Reshaping a minibinder against inosine-5-monophosphate dehydrogenase

The target is inosine-5-monophosphate dehydrogenase from Rhodocyclales, an enzyme of guanine nucleotide synthesis, though the sequence used here may cover just one domain. The site is a short helix and the loops beside it, a mixture of small hydrophobic patches and polar groups.

Target sequence: MPKRTLRQVVTGQTLVSALPDTTVRAAAVAMANQSVGAILVVNESGRLIGLFTERDALNRVVARGLDPNQTQLATVMTDKLQTAPPDKTLGYALHLMFEGGFRHVPVVEDGRPVGMVSARNALGLEILQFEKELKERDHIAEIL

Starting binder, 94 residues: DNKDDYIEIFYDKKTKTFTFKLKVNGEEYTLETKNFAFMFSLRNLLKKKEYLRALNYVLMKLGKPKLSKDFDYSGMEEQLEKVKDFLEKVLDSQ

Structure prediction before any mutation:
Amino acid sequence: MPKRTLRQVVTGQTLVSALPDTTVRAAAVAMANQSVGAILVVNESGRLIGLFTERDALNRVVARGLDPNQTQLATVMTDKLQTAPPDKTLGYALHLMFEGGFRHVPVVEDGRPVGMVSARNALGLEILQFEKELKERDHIAEIL
Amino acid sequence: DNKDDYIEIFYDKKTKTFTFKLKVNGEEYTLETKNFAFMFSLRNLLKKKEYLRALNYVLMKLGKPKLSKDFDYSGMEEQLEKVKDFLEKVLDSQ
């Protein structure tokens, strides 16, 4: 299991969030403009209350024939969330995603999102860790 | 007491980036974001003339404490209306 803490993984991330009365269209524009696969739904105090993903947009909006200009996030978001605190490891978050069949885990501290880990983001970090371990094992380089 | 308070917004079409500049209670803040959903919600608060909630929404995004419920925003009302009008103009294309 990867050893990095979730705080280390998410430090420096730009969080993309919205209020629950935001339309699906406005959320999709924000996700596209910031190249993220999910948007955090927060209340006016900044506490996490939901998650809306590209998968949700496909399954709960497009597939249902809902109008994204008229549909609010509150009606199509996931509000029973699997989250992780920042002192847990990347491996813990990967386990949650594999067991639950979802691709995003919000990192939450005191009810407030401090980051988000995606399956794509986690895979990229795993590749970088593998490359570091290869450099630290000189006999592997000698074989190649 | 509130004559130095201000709020300004800029939008760069090439980068699709909003820049907010805010001064309240002697503190200056800058927020840069591409989050149109945040701007949509902010515009809706301003349309309702919920100016204190709008200022607190910007401060929340910056990770800063709320203003007191009796904060005097009267010196900023014209600027807040200009922010509303600007957001309506930029967001019309969504």
């Amino acid at each position: 299991m990867p050893k990095r803490t979730l705080r280390q993984v998410v430090t420096g991330q730009t969080l993309v969030s919205a209020l629950p009365d935001t339309t699906v269209r406005a959320a999709a524009v924000a996700m596209a403009n910031q190249s993220v696969g999910a948007i955090l739904v927060v209340n006016e105090s900044g506490r996490l209350i939901g998650l809306f993903t590209e998968r949700d947009a496909l399954n709960r909006v497009v597939a249902r024939g809902l109008d994204p200009n008229q549909t609010q996030l509150a009606t199509v978001m996931t509000d029973k969330l699997q989250t992780a605190p920042p002192d847990k490891t990347l491996g813990y978050a990967l386990h949650l995603m594999f067991e639950g069949g979802f691709r995003h885990v919000p990192v939450v501290e005191d009810g407030r999102p401090v980051g988000m880990v995606s399956a794509r983001n986690a895979l990229g970090l795993e590749i970088l860790q593998f490359e570091k371990e290869l450099k630290e094992r000189d006999h592997i380089a000698e074989i190649l | 007491d509130n004559k130095d308070d201000y709020i300004e917004i800029f939008y760069d079409k090439k980068t699709k980036t909003f820049t907010f500049k805010l001064k309240v209670n002697g503190e200056e803040y800058t927020l840069e974001t591409k989050n149109f959903a945040f701007m949509f919600s902010l515009r809706n608060l301003l349309k309702k003339k919920e100016y204190l909630r709008a200022l607190n929404y910007v401060l929340m995004k910056l990770g800063k404490p709320k203003l007191s419920k009796d904060f005097d925003y009267s010196g900023m009302e014209e600027q807040l209306e200009k922010v509303k009008d600007f957001l309506e103009k930029v967001l019309d294309s969504q």

The binder presents two helices. Just ahead of the first, its Lys34 touches target Gln34 and its Asn35 hydrogen-bonds to the backbone of target Ser17. On the first helix, Phe36 and Phe40 rest against target Val29 and Ala26, and Ser41 bonds to Thr22. On the second, Arg53 pairs with target Glu44, Tyr57 lies against Leu19, Met60 meets Gly46, and Lys61 bonds to Ser17. The binder's terminal Gln94 reaches target Arg25.

All structures and outcomes here are computed, with each change judged from a predicted interface and nothing measured. Every round mutates the binder and compares the result with the parent, the best design up to that point.

The first round is Lys61Arg/Lys66Asp, and predicted affinity declines. In the parent, Lys61 bonds to target Ser17, while Lys66 sits in a loop with no steady target contact. The variant cannot be placed reliably on the target, so the contacts offer no explanation.

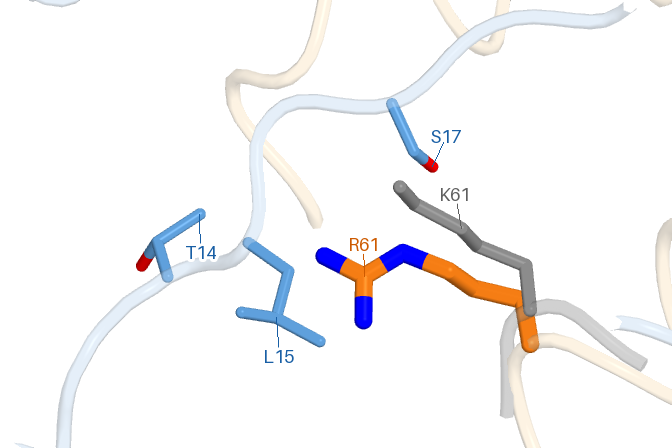
Lys61Arg near target Thr14, Leu15 and Ser17, with the old side chain in gray, the new in orange and the target in blue. These views use one predicted model apiece and draw its polar contacts as dashes; the description keeps to bonds found in a majority of the models.

Next, Asn35Asp/Phe36Trp is set against the parent, and its predicted binding is judged far better. Asp35 keeps the bond to the target's Ser17 backbone, adds one to the serine side chain and lies against Val16. A carboxylate is well suited to accepting from both an amide NH and a hydroxyl. Trp36 trades target Val29 for Ala30 and Asn33, hydrogen-bonding to the latter as phenylalanine cannot. Binder Lys61 lets go of Ser17, but the backbone of Phe38 now bonds to that residue's backbone, and Lys34 gains a backbone bond to target Gln34. Either mutation could account for the gain, and both are carried forward.

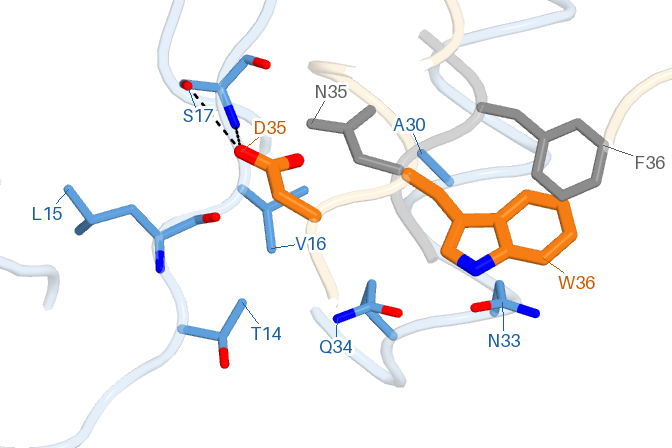
Asn35Asp/Phe36Trp with target residues Thr14 to Ser17, Ala30, Asn33 and Gln34.

Phe20Leu/Ala37Gly seems to help modelled binding a great deal. Position 20, on a binder strand, has no steady target contact before or after. Ala37, early in the first helix, pressed against target Ser17 and Ala18, whereas Gly37 only grazes these and Val16, Ala30, Gln34 and Ile39. Binder Trp36 now reaches target Val29 too. Removing the methyl may let the helix settle closer, although an indirect effect of Leu20 cannot be excluded. This variant becomes the parent.

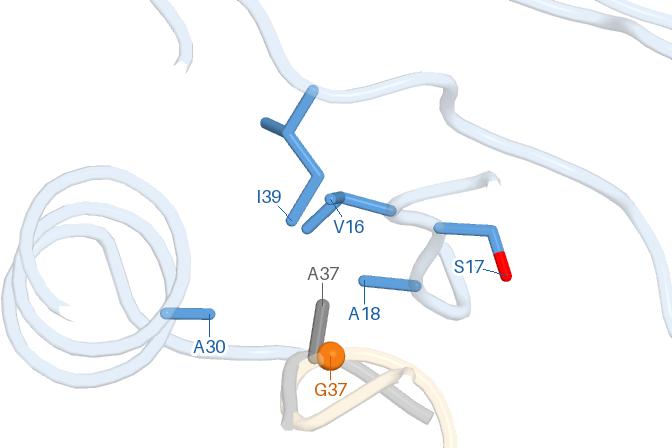
Ala37Gly among target Val16, Ser17, Ala18, Ala30 and Ile39.

Under Phe40Arg/Lys48Glu, predicted affinity goes down sharply, and no dependable complex emerges. The parent's Phe40 covers Ala26, Val29 and Ala30 on the target helix, and its Lys48 forms a salt bridge with target Asp21. Both mutations look costly, since one puts a charge on a hydrophobic patch and the other sets acid against acid.

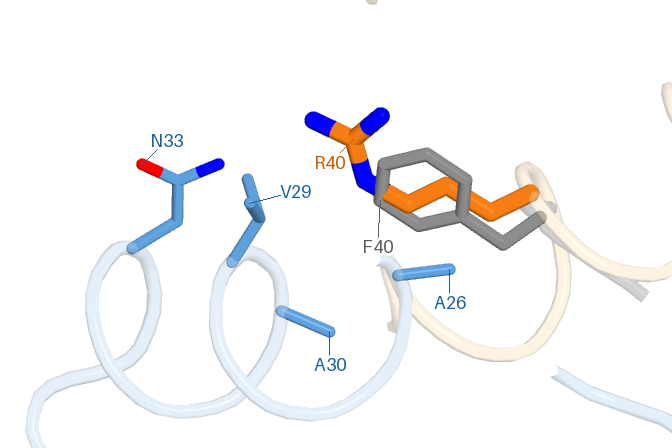
Phe40Arg facing target Ala26, Val29, Ala30 and Asn33.

For Ser41Thr/Asn44Asp, the prediction is that binding probably deteriorates. Thr41, on the first helix, still touches target Leu19 and bonds to Thr22, but lacks the serine's bond to the Leu19 backbone. Binder position 44 stays marginal, drifting from target Asp21 and Thr22 toward Thr23 and Ala26. Binder Arg53 picks up Asp21, while Trp36 loses Val29. The missing backbone bond is a plausible cause, as is the added acid near Asp21.

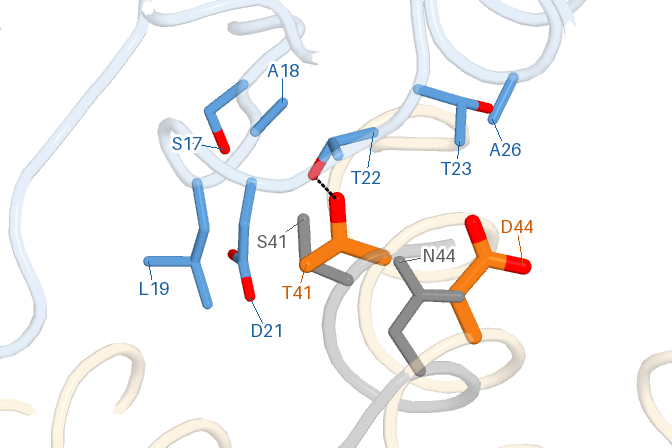
Ser41Thr/Asn44Asp with target Ser17 to Leu19, Asp21 to Thr23, and Ala26.

With Lys48Asp/Met60Tyr, modelled engagement fades badly, leaving no trustworthy pose. Again an acid replaces the lysine that paired with target Asp21. Meanwhile Met60, which lay against Ser45 and Gly46 in a target loop, becomes a rigid ring that may fit there less easily.

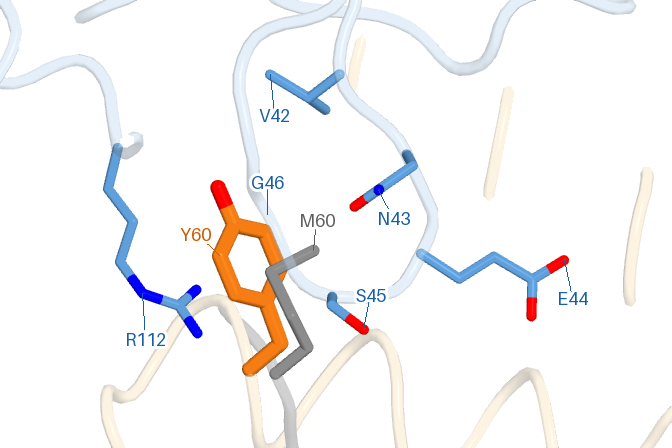
Met60Tyr beside target Val42 to Gly46 and Arg112.

For Phe40Tyr/Lys48Tyr, predicted affinity declines steeply. Tyr40 covers the same target Ala26, Val29 and Ala30 as before, but Tyr48 finds no steady partner. Binder Arg53 takes up the vacated Asp21, and Trp36 loses both Val29 and its bond to Asn33. Every replacement of Lys48 has gone with a large loss, which suggests its charge matters, though position 40's new hydroxyl may share the blame here.

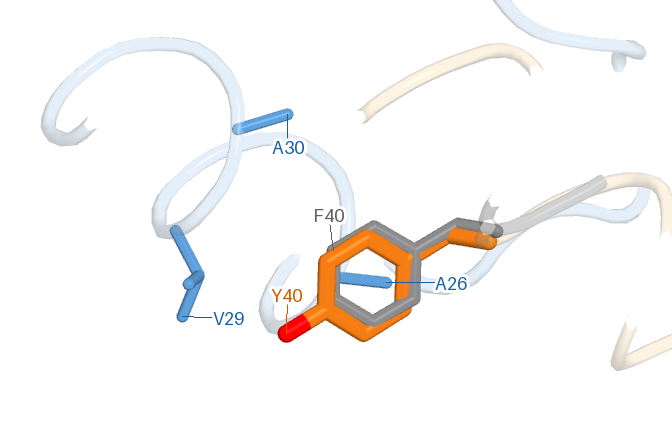
Phe40Tyr over target Ala26, Val29 and Ala30.

Compared with the parent, Asp35Glu/Phe38Leu is judged far worse in predicted binding, and its placement is uncertain. Asp35 lay along target Leu15 and Val16 while bonding to Ser17, and an extra methylene could carry the carboxylate past its partners. Phe38 bonds to Ser17 through backbone atoms, which leucine also has, so any harm from that mutation is probably indirect.

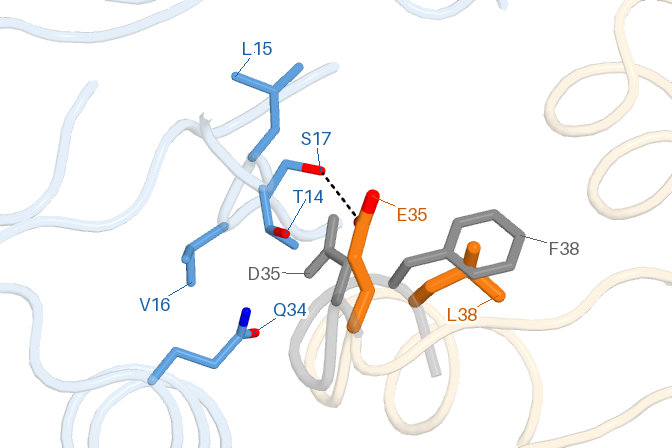
Asp35Glu/Phe38Leu near target Thr14 to Ser17 and Gln34.

Asn44Tyr/Tyr57Val seems to hurt modelled binding. Binder Tyr44 leans on target Asp21, which the asparagine only brushed, and Lys48 loses its salt bridge there. On the second helix, the shorter Val57 gives up target Leu19 for Glu44, which Met60 now touches as well. Binder Trp36 also slips off Val29. The new contacts apparently do not repay the loss of an ion pair and hydrophobic cover.

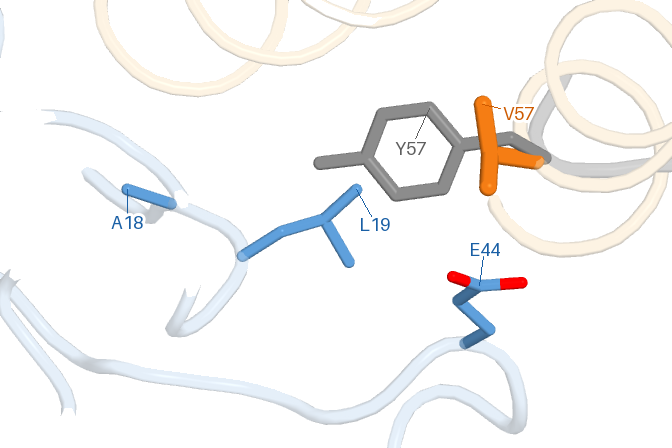
Tyr57Val near target Ala18, Leu19 and Glu44.

Under Trp36Phe/Gly37Ala, predicted affinity drops a long way, and the binder has no well-defined position. Both sites return to their starting residues, removing the group that bonded to target Asn33 and restoring a methyl near Ser17 and Ala18. Since Asp35 and Leu20 are still present, those two are evidently not enough to sustain the earlier gains.

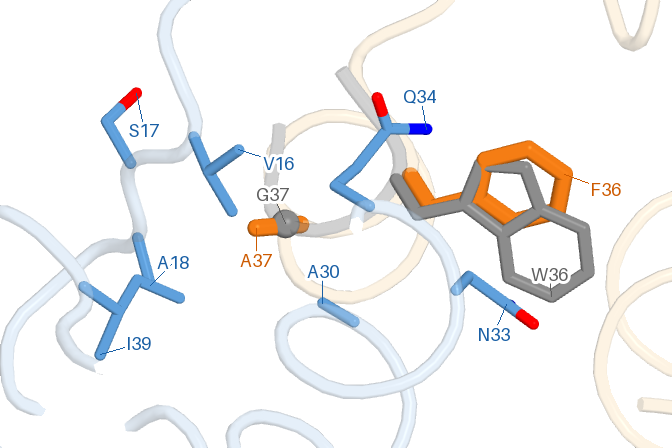
Trp36Phe/Gly37Ala with target Val16 to Ala18, Ala30, Asn33, Gln34 and Ile39.

For Ser41Val/Tyr57Leu, modelled binding probably deteriorates severely, with no credible docking to inspect. Valine has no hydroxyl to replace Ser41's bonds to target Thr22 and the Leu19 backbone. The other mutation alters a residue that also rests on Leu19, so this part of the target is disturbed from both binder helices.

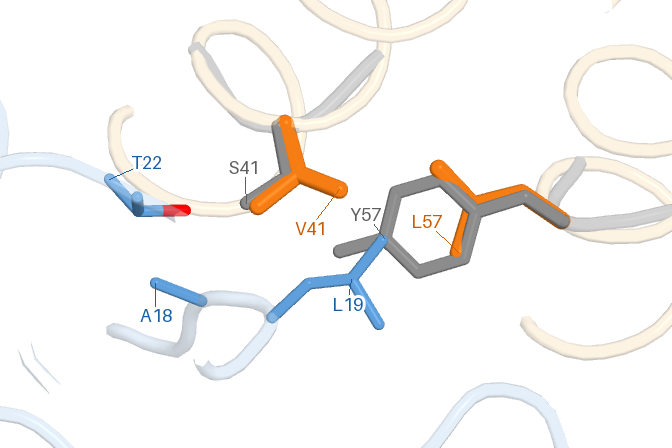
Ser41Val/Tyr57Leu laid onto the parent's pose, with target Ala18, Leu19 and Thr22.

With Trp36Gln/Tyr57Ile/Lys61His, predicted engagement intensifies. Gln36 gives up target Val29 but keeps the bonds to Asn33 and Gln34, and lies against both of them and Ala30. A large ring is therefore dispensable here, and an amide suits these amide neighbors. Ile57 spans target Leu19 and Glu44, where tyrosine reached only the former and valine only the latter. His61 has no steady contact, though the lysine was by now only brushing Ser17. Elsewhere on the binder, Arg53 adds a salt bridge to Asp21, Met60 meets Glu44, and Gln94 meets Asn33. The credit cannot be divided, and all three mutations pass into the new parent.

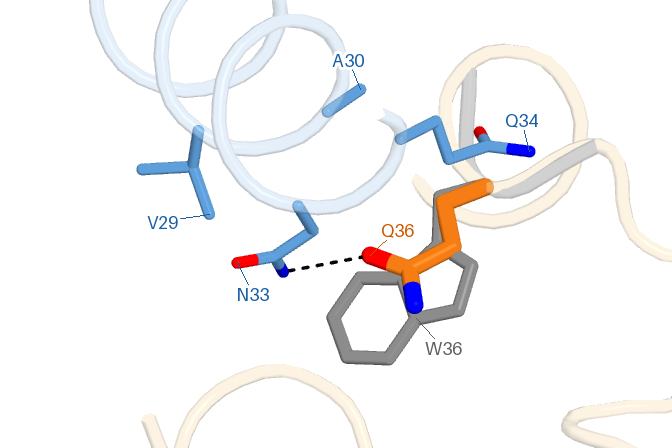
Trp36Gln beside target Val29, Ala30, Asn33 and Gln34.

For Leu45Lys/Gln94Met, predicted affinity holds steady. On the first helix, position 45 exchanges its contact with target Leu19 for salt bridges to Asp21 and Glu44. Binder Asn44 gains a bond to Asp21, but Arg53 loses its own bridge there, and Met94 only skims Asn33. It looks like an even trade, with the lysine partly taking over from the arginine. The parent stays.

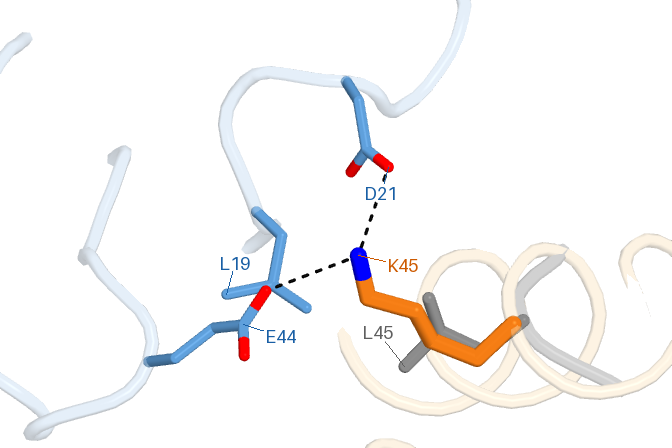
Leu45Lys with target Leu19, Asp21 and Glu44.

Leu45Phe/Ile57Leu is weighed against the parent, and its predicted binding comes out far worse. Phe45 keeps target Leu19 and extends to Glu44, while Leu57 keeps Leu19 and loses Glu44. Binder Arg53 parts from Asp21, and Gln94 from Asn33. The ring may crowd the acidic pair, or leucine may be the wrong shape at 57, but such modest contact changes do not fully explain so large a loss.

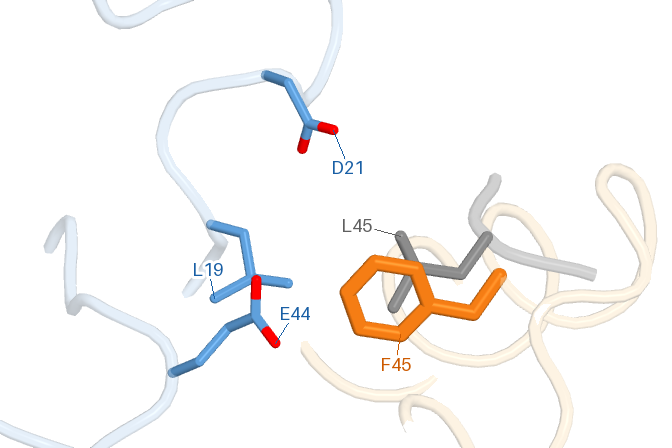
Leu45Phe with target Leu19, Asp21 and Glu44.

Phe38Tyr/Phe40Arg/Arg53Ser seems to hurt modelled binding badly, and no convincing complex forms. Arginine again replaces the ring over the target's Ala26, Val29 and Ala30, and serine cannot reproduce Arg53's salt bridges to Asp21 and Glu44. With two such changes, little can be learned about position 38, whose bond to target Ser17 uses only backbone.

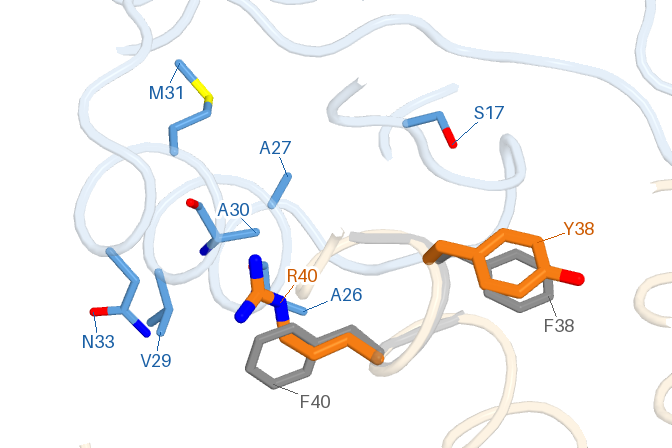
Phe38Tyr/Phe40Arg laid onto the parent's pose, with target Ser17, Ala26, Ala27, Val29 to Met31, and Asn33.

Under Lys34Leu/Gln36Glu, predicted affinity goes down. Binder Leu34 keeps the backbone bond to target Gln34 and adds contact with Thr14. Glu36 retains all the glutamine's contacts, and the only loss is binder Gln94's touch on Asn33. The contacts explain little. Removing a positive charge and adding a negative one may be unfavorable at a site with acidic residues.

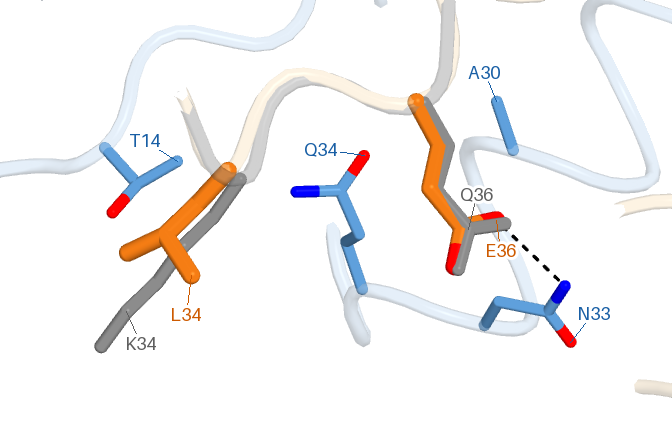
Lys34Leu/Gln36Glu with target Thr14, Ala30, Asn33 and Gln34.

For Gln36Tyr/Arg53Lys, the prediction is that binding probably weakens greatly. Tyr36 lies against target Ala30 and Asn33 but loses the bonds to Asn33 and Gln34. Lys53 holds Glu44 without reaching Asp21, perhaps for want of arginine's broad guanidinium. The second helix also loosens: Ile57 leaves Leu19, Met60 leaves Glu44 and Gly46, and binder Glu50 comes close to the like-charged Glu44. New contacts from Gln94 to target Val29 and Asn33 do not compensate.

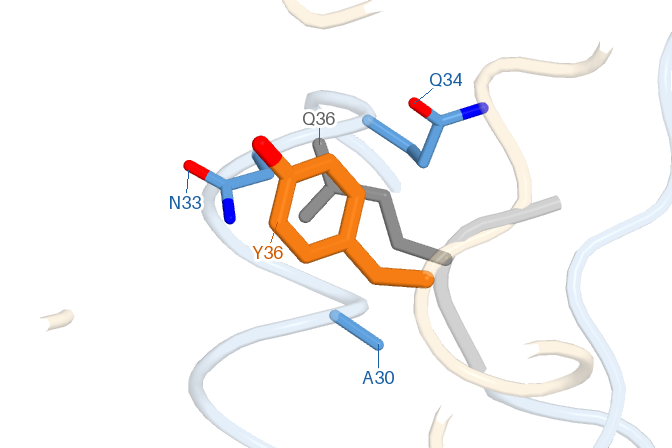
Gln36Tyr beside target Ala30, Asn33 and Gln34.

With Asp35Glu/Arg53Leu, predicted engagement fades markedly, and the pose is unreliable. The longer acid again replaces the aspartate fitted to target Ser17, while leucine offers no charge to Asp21 and Glu44. Either could be enough to unseat the binder.

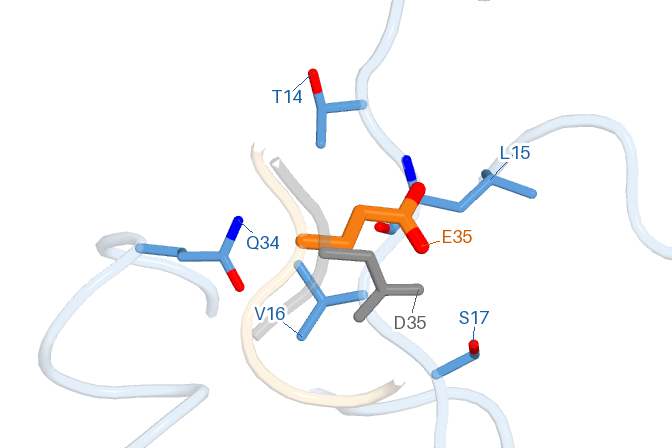
Asp35Glu laid onto the parent's pose, with target Thr14 to Ser17 and Gln34.

For Arg53Glu/Gln94Arg, predicted affinity declines heavily, again without a settled pose. Glu53 would face target Asp21 and Glu44, turning attraction into repulsion. That seems a likelier cause than the change to terminal Gln94, which merely rested against target Asn33.

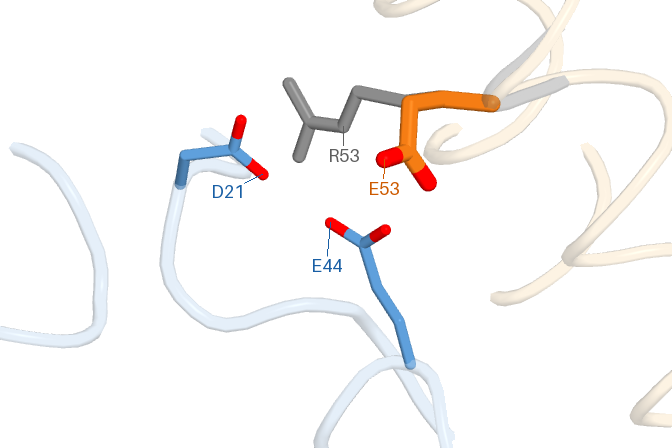
Arg53Glu laid onto the parent's pose, with target Asp21 and Glu44.

The best design overall is thus the parent established by Trp36Gln/Tyr57Ile/Lys61His. Relative to the start it carries Phe20Leu/Asn35Asp/Phe36Gln/Ala37Gly/Tyr57Ile/Lys61His, and it is predicted to bind far better, with a confidently modelled interface.

Final binder: DNKDDYIEIFYDKKTKTFTLKLKVNGEEYTLETKDQGFMFSLRNLLKKKEYLRALNIVLMHLGKPKLSKDFDYSGMEEQLEKVKDFLEKVLDSQ

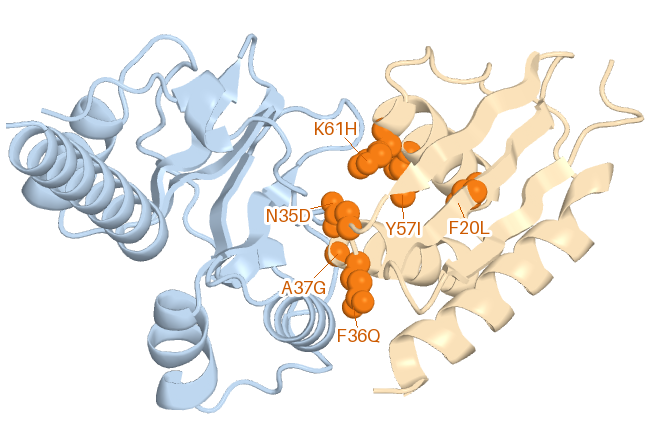
The final complex, with the target pale blue, the binder pale orange and the side chains that differ from the start as orange spheres.

Because mutations always came in groups, the preferences at single positions are inferences. Around target Ser17, the predictions favor a close approach: a short acid at binder position 35, glycine at 37, and the backbone of 38 within hydrogen-bonding reach. Against the target helix, they favor a neutral side chain at 36 that can bond to Asn33, glutamine or tryptophan, and phenylalanine at 40 over Ala26, Val29 and Ala30. Serine at 41 suits Thr22 and the Leu19 backbone, while Leu45 and Ile57 cover Leu19 itself, although lysine appears tolerable at 45. The acidic Asp21 and Glu44 call for positive partners, best supplied by Lys48 and Arg53, with flexible Met60 along the neighboring loop.

The predictions argue against lengthening the acid at 35, adding bulk at 37 or 45, putting a charge at 40, losing serine's geometry at 41, or using leucine or valine at 57. They most consistently disfavor designs that remove or reverse the positive charges at 48 and 53, facing the target's acidic pair.